# Side-chain recognition between a minibinder and an ArsR-type protein

The target was an HTH arsR-type domain-containing protein from Candidatus Pacearchaeota.

Target sequence: MKNDNEMNKSLFLEQLGDTPQLRVLDFLIDNHFFDFPITAIAKGSFVSYNSLRKFFPSMINSGVVAITRRIGKSDYYRLNINHLFVKNLMRLDWSLALSGGKNNSTDEIPVLA

Starting binder sequence: MTLEELLKELRSSRRGRRVVKIPGQVVKFILLEKGQLYARIYDQKTDEESARFVSREEAERLLAQQ

Computed backbone of the complex, before any changes:
């Protein structure tokens, strides 16, 4: 009953590539107002916990992801929207959304010529 | 698009999101697990974004600006 190739892939992943790292960034960008424990990030990104563990510390160490609070033994994380890399990435995400219909439609919408 | 078309598309999506353009703004609609509708809105004039929960009535008003 699984359909891993569901429609509605993000333009972000379609244009930049569908990798575990980019899946996590895509999720955190769309949900940047909320924080999450690592397990929820893995679930929401459709990335295995084991895969996420391999690169998530790098995102924290670089400041791309920030620890926001601790509840019990769980740390919660959020995209750091004050980080220059993150700001540029979010602008890129918006520019992809914006450009999808701003062209003269010569490249994006087939013209039946 | 209509609100009905938006909700149908959001419910069929694994991530439940849809991008809509209106004059001067880009809106990402996101359907959360509990059925709440959430919108990220980018304002082209101010180069700023905001986000809020939206009622179906509010979503309908946004969609009417298309």
């Amino acid at each position: 009953m699984k359909n891993d190739n569901e429609m509605n892939k993000s333009l972000f992943l379609e244009q930049l590539g569908d990798t575990p790292q980019l899946r996590v960034l895509d999720f955190l960008i769309d949900n940047h107002f909320f924080d999450f424990p690592i397990t929820a990030i893995a679930k929401g990104s459709f990335v295995s916990y084991n895969s996420l563990r391999k690169f998530f510390p790098s995102m924290i160490n670089s400041g791309v992801v920030a620890i926001t609070r601790r509840i019990g033994k769980s740390d919660y994380y959020r995209l750091n929207i004050n980080h220059l890399f993150v700001k540029n990435l979010m602008r890129l995400d918006w520019s992809l959304a914006l450009s999808g219909g701003k062209n003269n439609s010569t490249d994006e919408i087939p013209v039946l010529a | 698009m209509t609100l009905e078309e938006l909700l149908k598309e959001l419910r069929s999506s694994r991530r439940g999101r849809r991008v809509v353009k209106i004059p001067g703004q880009v809106v990402k609609f996101i359907l959360l697990e509990k059925g709440q509708l959430y919108a990220r809105i980018y304002d082209q004039k101010t180069d700023e974004e905001s986000a809020r929960f939206v009622s179906r009535e509010e979503a309908e008003r946004l969609l009417a600006q298309q």

All structures and binding outcomes described here were computational predictions, and none was measured.

## The binder's helix, loops and sheet

The first mutant changed binder glutamate 9 to tyrosine and aspartate 47 to proline, and was predicted to impair binding. In the helix, where the glutamate had no steady partner, Tyr9 hydrogen-bonded to target Met7 and Asn8. On strand 4, Pro47 touched target Arg91 but lost the aspartate's salt bridge to it. Neither substitution's effect was isolated.

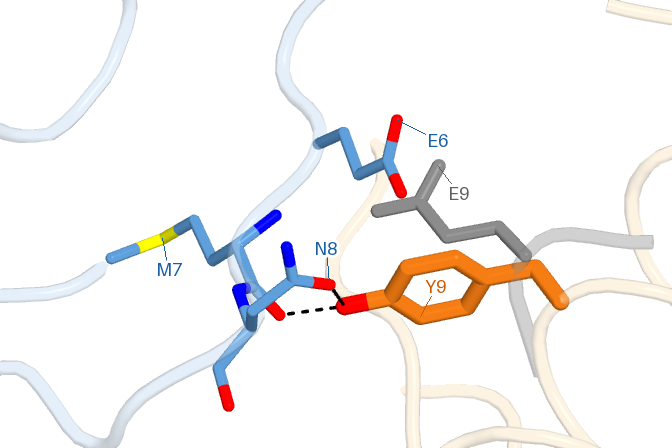
Glutamate 9 to tyrosine near target Met7 and Asn8, with the old side chain gray, the new one orange and target residues blue. Each close-up shows one of several predicted models, with close polar atoms joined by dashes; the text counts only contacts that most of the models share.

Changing binder arginine 15 to tryptophan and lysine 28 to arginine was computed to be unfavorable. In its loop, Trp15 lay against target Lys9, Leu13 and Phe46, but gave up a salt bridge to Asp26 and a hydrogen bond to the Ser45 backbone. On strand 2, Arg28 kept the salt bridges to target Asp30 and Asp93 while losing contact with Trp94.

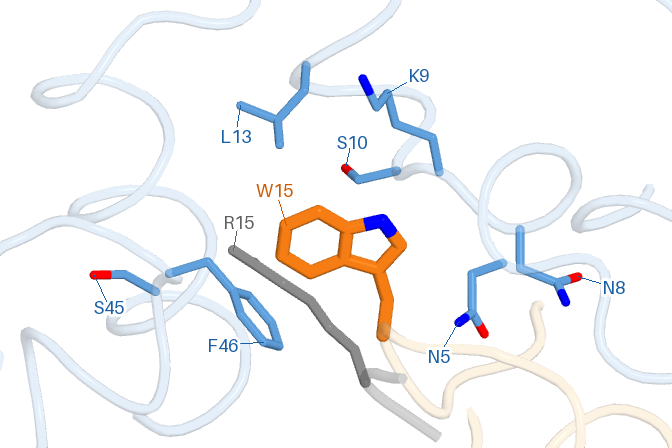
Arginine 15 to tryptophan near target Lys9, Leu13 and Phe46.

With binder lysine 21 changed to tyrosine, tyrosine 38 to glutamate and glutamine 44 to lysine, predicted binding was reduced. Tyr21, on strand 1, hydrogen-bonded to the backbone of target Ala97 instead of Leu98, and Lys44 still touched Leu98. Glu38, on strand 3, set a charge against target Phe34, plausibly a poorer match than an aromatic ring.

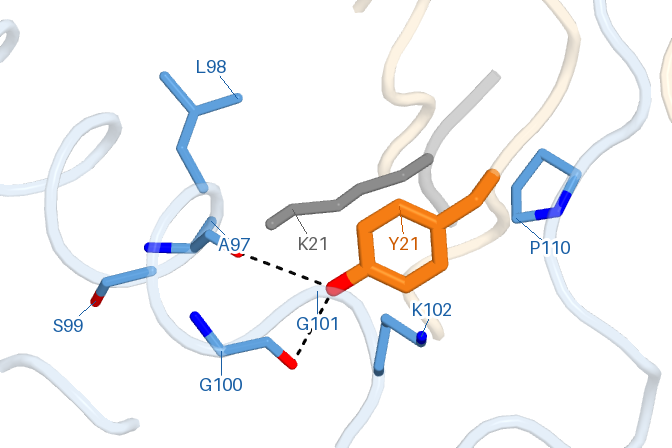
Lysine 21 to tyrosine near target Ala97, Leu98 and Gly101.

A mutant taking binder serine 13 to aspartate, valine 19 to glycine and arginine 40 to glutamine was predicted to impair binding. Position 13 remained marginal, and Gly19 lost contact with target Ala97. Gln40, on strand 3, still reached target Asp30 and Trp94 but could not form the arginine's salt bridges to Asp30 and Asp93. Binder Arg15 also lost its bridge to target Asp26, so the cost may have been shared.

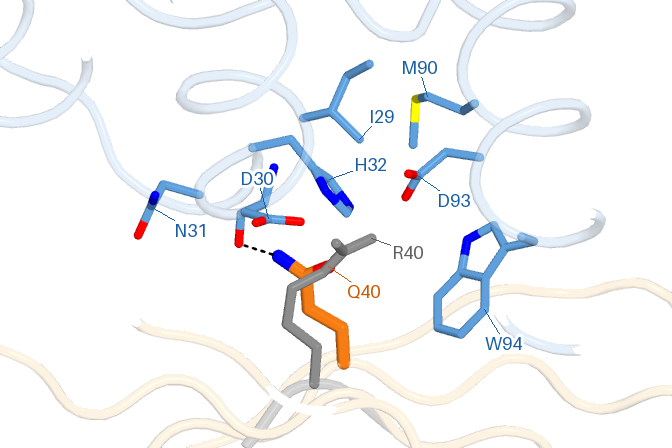
Arginine 40 to glutamine near target Asp30, Asp93 and Trp94.

## Contacts with target Ala97 and Leu98

Binder valine 19 to phenylalanine left predicted binding about the same. Both side chains rested on target Ala97, and the larger ring found no additional partner.

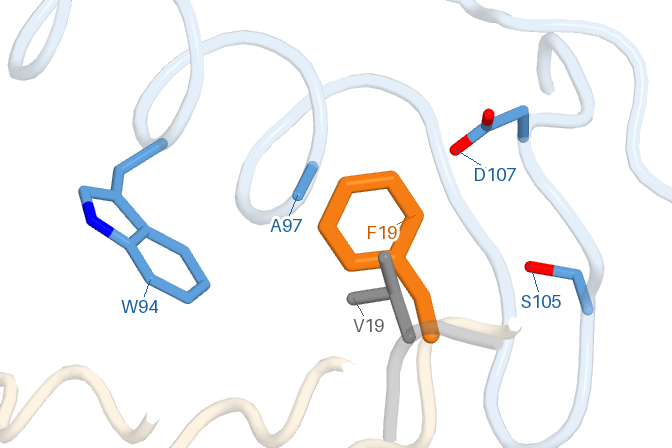
Valine 19 to phenylalanine near target Trp94 and Ala97.

Binder glutamine 44 to isoleucine was likewise computed to be neutral. This loop position touched target Leu98 whether polar or hydrophobic, suggesting an undemanding contact.

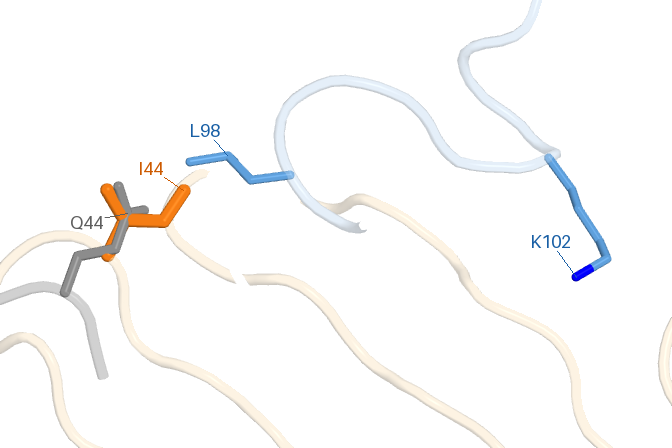
Glutamine 44 to isoleucine near target Leu98.

## Around target Asp26, Asp30, Phe33 and Phe34

Predicted binding was essentially unchanged when binder glutamate 9 became alanine, arginine 17 became glutamate and isoleucine 41 became phenylalanine. Positions 9 and 41 had little or no target contact in either form. Glu17, on strand 1, lost salt bridges to target Asp26 and Asp30, which suggested that these particular bridges were dispensable.

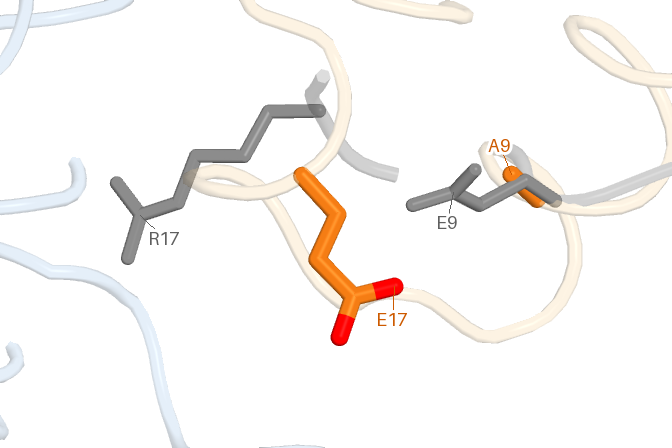
Arginine 17 to glutamate and glutamate 9 to alanine, with the old binder laid onto the new pose and no target residue close enough to be drawn.

Changing binder tyrosine 38 to phenylalanine and aspartate 47 to glutamate was predicted to improve binding, and this mutant replaced the starting design as the best design so far. Without the hydroxyl, the ring at position 38 contacted target Phe33 as well as Phe34, plausibly suiting that nonpolar patch. Glu47 made no steady contact, and binder Arg40 lost its bridge to target Asp93. The gain came despite these losses, although neither substitution was tested alone.

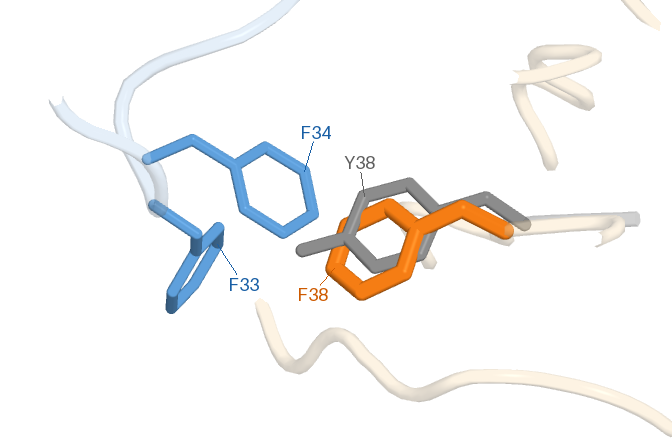
Tyrosine 38 to phenylalanine beside target Phe33 and Phe34.

On this new background, binder arginine 15 to threonine was computed to be unfavorable. The arginine had paired with target Asp26 and lain against Phe46, whereas the short threonine only grazed Asn8. This lone substitution suggested that the position needed both reach and positive charge.

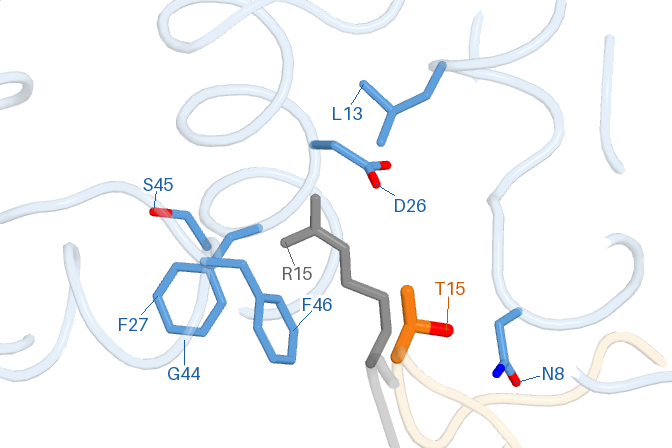
Arginine 15 to threonine near target Asn8, Asp26 and Phe46.

Predicted binding was also reduced by changing binder arginine 15 to glutamate, valine 19 to isoleucine and isoleucine 30 to valine. Ile19 sat more firmly on target Ala97, while Val30 lost an already faint contact. Glu15 reversed the charge and lost target Asp26 and Phe46, consistent with the earlier substitutions there.

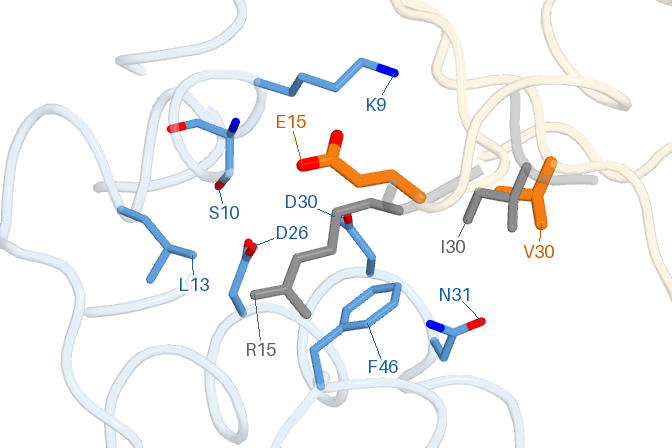
Arginine 15 to glutamate and isoleucine 30 to valine near target Asp26, Asp30 and Phe46.

Binder alanine 51 to tyrosine, on strand 4, was predicted to impair binding. Both residues touched target Phe33, so the contacts did not explain the loss, though the site may have had little room for a large ring.

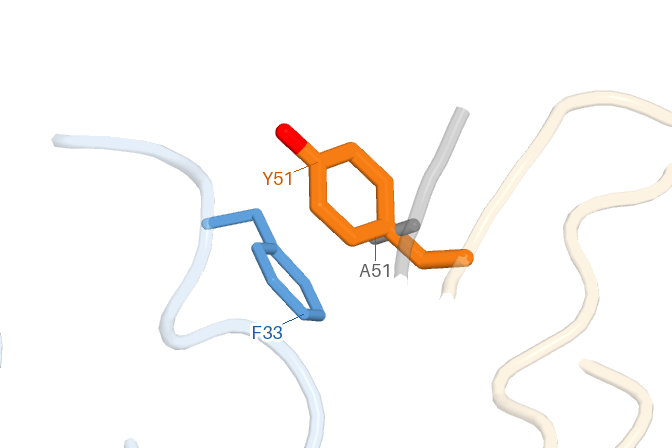
Alanine 51 to tyrosine beside target Phe33.

Binder arginine 17 to valine was computed to be favorable and was carried forward into the best design so far. Val17 kept contact with target Asp30 but surrendered the salt bridges to Asp26 and Asp30 and a hydrogen bond to Ser10, a residue that binder Arg15 now touched. Valine's preference for strands, or less crowding between neighboring arginines, may have outweighed those losses.

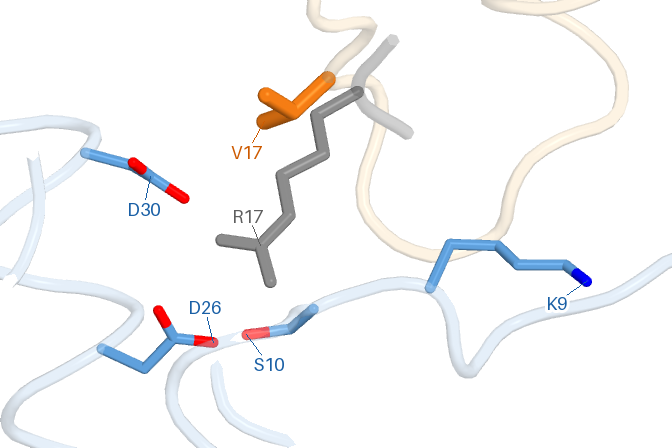
Arginine 17 to valine near target Ser10, Asp26 and Asp30.

With binder phenylalanine 38 changed to methionine, predicted binding was reduced. Met38 still reached target Phe33 and Phe34, but a flexible chain probably matched their rings less well than a flat aromatic one. Binder Glu49 also lost its hydrogen bond to target His32.

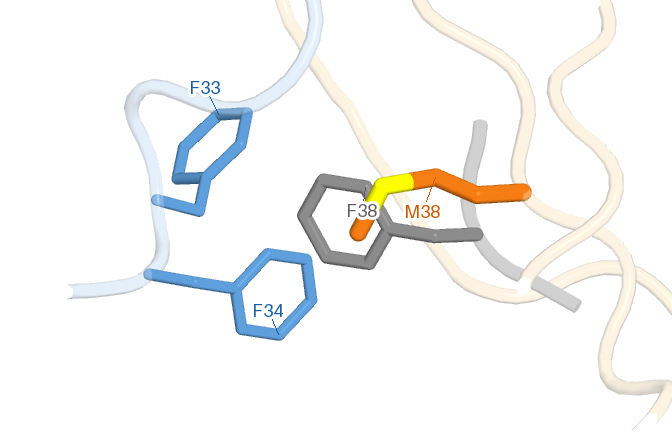
Phenylalanine 38 to methionine beside target Phe33 and Phe34.

## Strand 1 and the target backbone

Binder lysine 21 to arginine made no appreciable difference to predicted binding and was set aside. The arginine kept a hydrogen bond to the backbone of target Gly100 and traded Leu98 for contact with Asn103, apparently an even exchange.

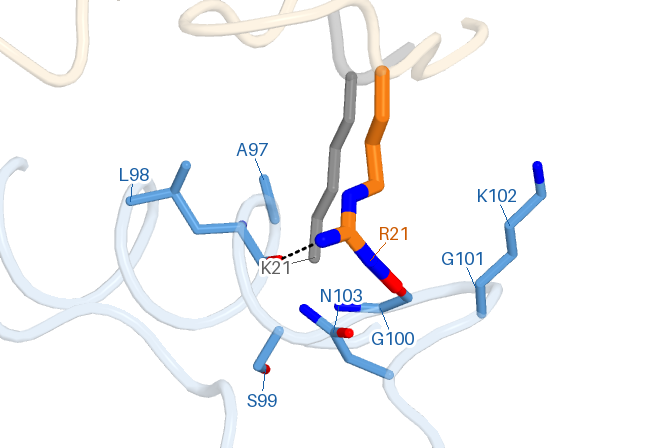
Lysine 21 to arginine near target Leu98, Gly100 and Asn103.

Combining binder lysine 21 to arginine with arginine 14 to lysine and alanine 51 to proline was predicted to improve binding, and all three entered the best design so far. Arg21 now hydrogen-bonded to the backbone of target Ala97 and Leu98. Lys14 retained contact with target Phe46, as did the compact Pro51 with Phe33. Because Arg21 alone had been neutral, the gain presumably required at least one of the other substitutions.

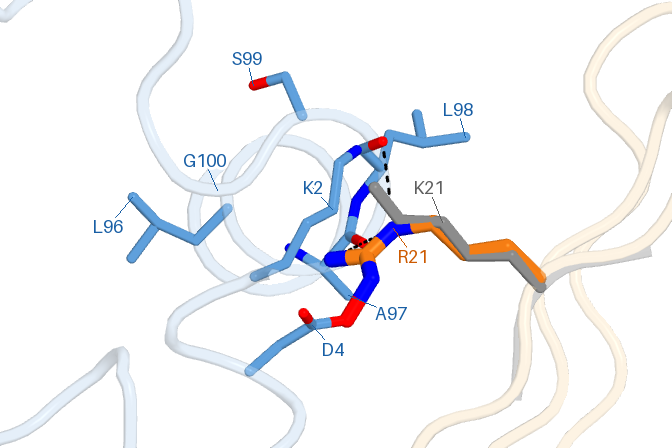
Lysine 21 to arginine near target Ala97 and Leu98.

## The middle strands of the sheet

Changing binder leucine 32 to phenylalanine and arginine 40 to leucine was computed to be strongly unfavorable. Phe32, on strand 2, still touched target Phe34. Arg40 had formed a salt bridge with target Asp30, hydrogen-bonded to the Ile29 backbone and lain against His32 and Trp94. Leu40 touched only Phe33 and Trp94, and the binder shifted on the target. Loss of the polar anchor was a likely cause, although Phe32 may have contributed.

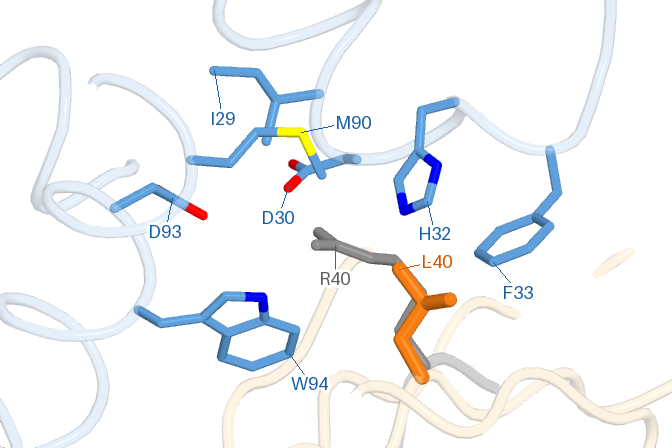
Arginine 40 to leucine near target Asp30, Phe33 and Trp94.

Binder leucine 32 to methionine was predicted to impair binding. Contact with target Phe34 persisted, leaving the loss unexplained, though leucine's branched shape may have fitted better.

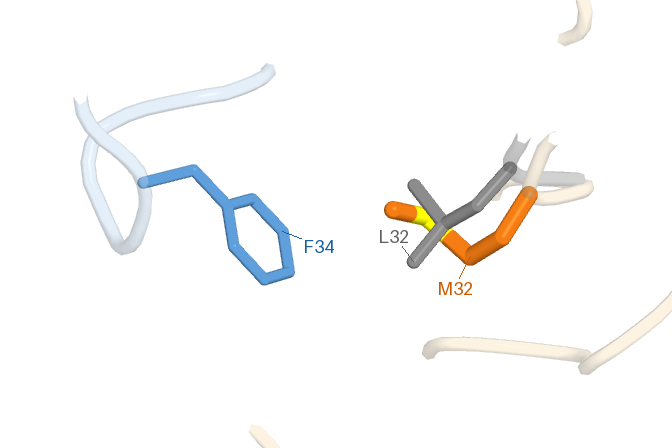
Leucine 32 to methionine beside target Phe34.

## The resulting interface

The best design overall carried Lys14, Val17, Arg21, Phe38, Glu47 and Pro51 in place of the starting residues. Its predicted binding was greatly improved over the start, and its interface was modelled with confidence.

Final binder sequence: MTLEELLKELRSSKRGVRVVRIPGQVVKFILLEKGQLFARIYDQKTEEESPRFVSREEAERLLAQQ

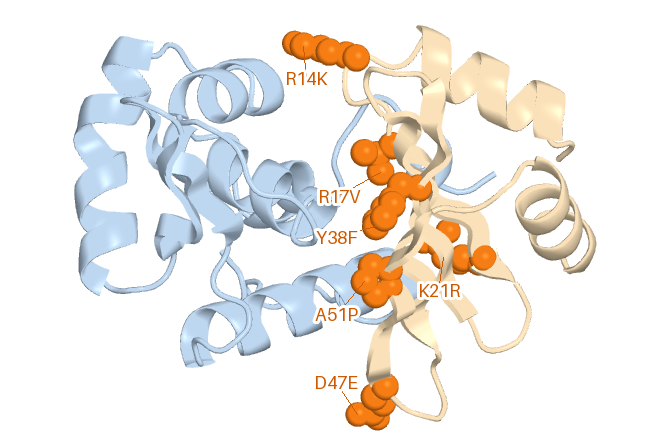
The final complex, with the target pale blue, the binder pale orange and side chains that differ from the start as orange spheres.

The predictions favored long, positively charged side chains facing the target's acidic residues: binder Arg15 at Asp26 and Asp30, Arg40 at Asp30, and Lys28 at Asp30 and Asp93. Every mutant that replaced one of these fared worse, although only Arg15 was tested alone. Salt bridges were not valuable everywhere, since valine outperformed arginine at binder position 17.

Against target Phe33 and Phe34, the predictions favored nonpolar side chains of particular shapes: phenylalanine at binder position 38, leucine at 32 and a compact residue at 51, with Phe53 alongside. Binder Val26, Tyr42 and Glu49, never varied, covered target Trp94, while lysine or arginine at position 21 could hydrogen-bond to the target backbone around Leu98.

Extra hydrophobic bulk at binder positions 19 and 44 brought no predicted benefit. The substitutions to avoid, by these predictions, were those removing the positive charge at 15 or 40, placing methionine at 32 or 38, or putting tyrosine at 51.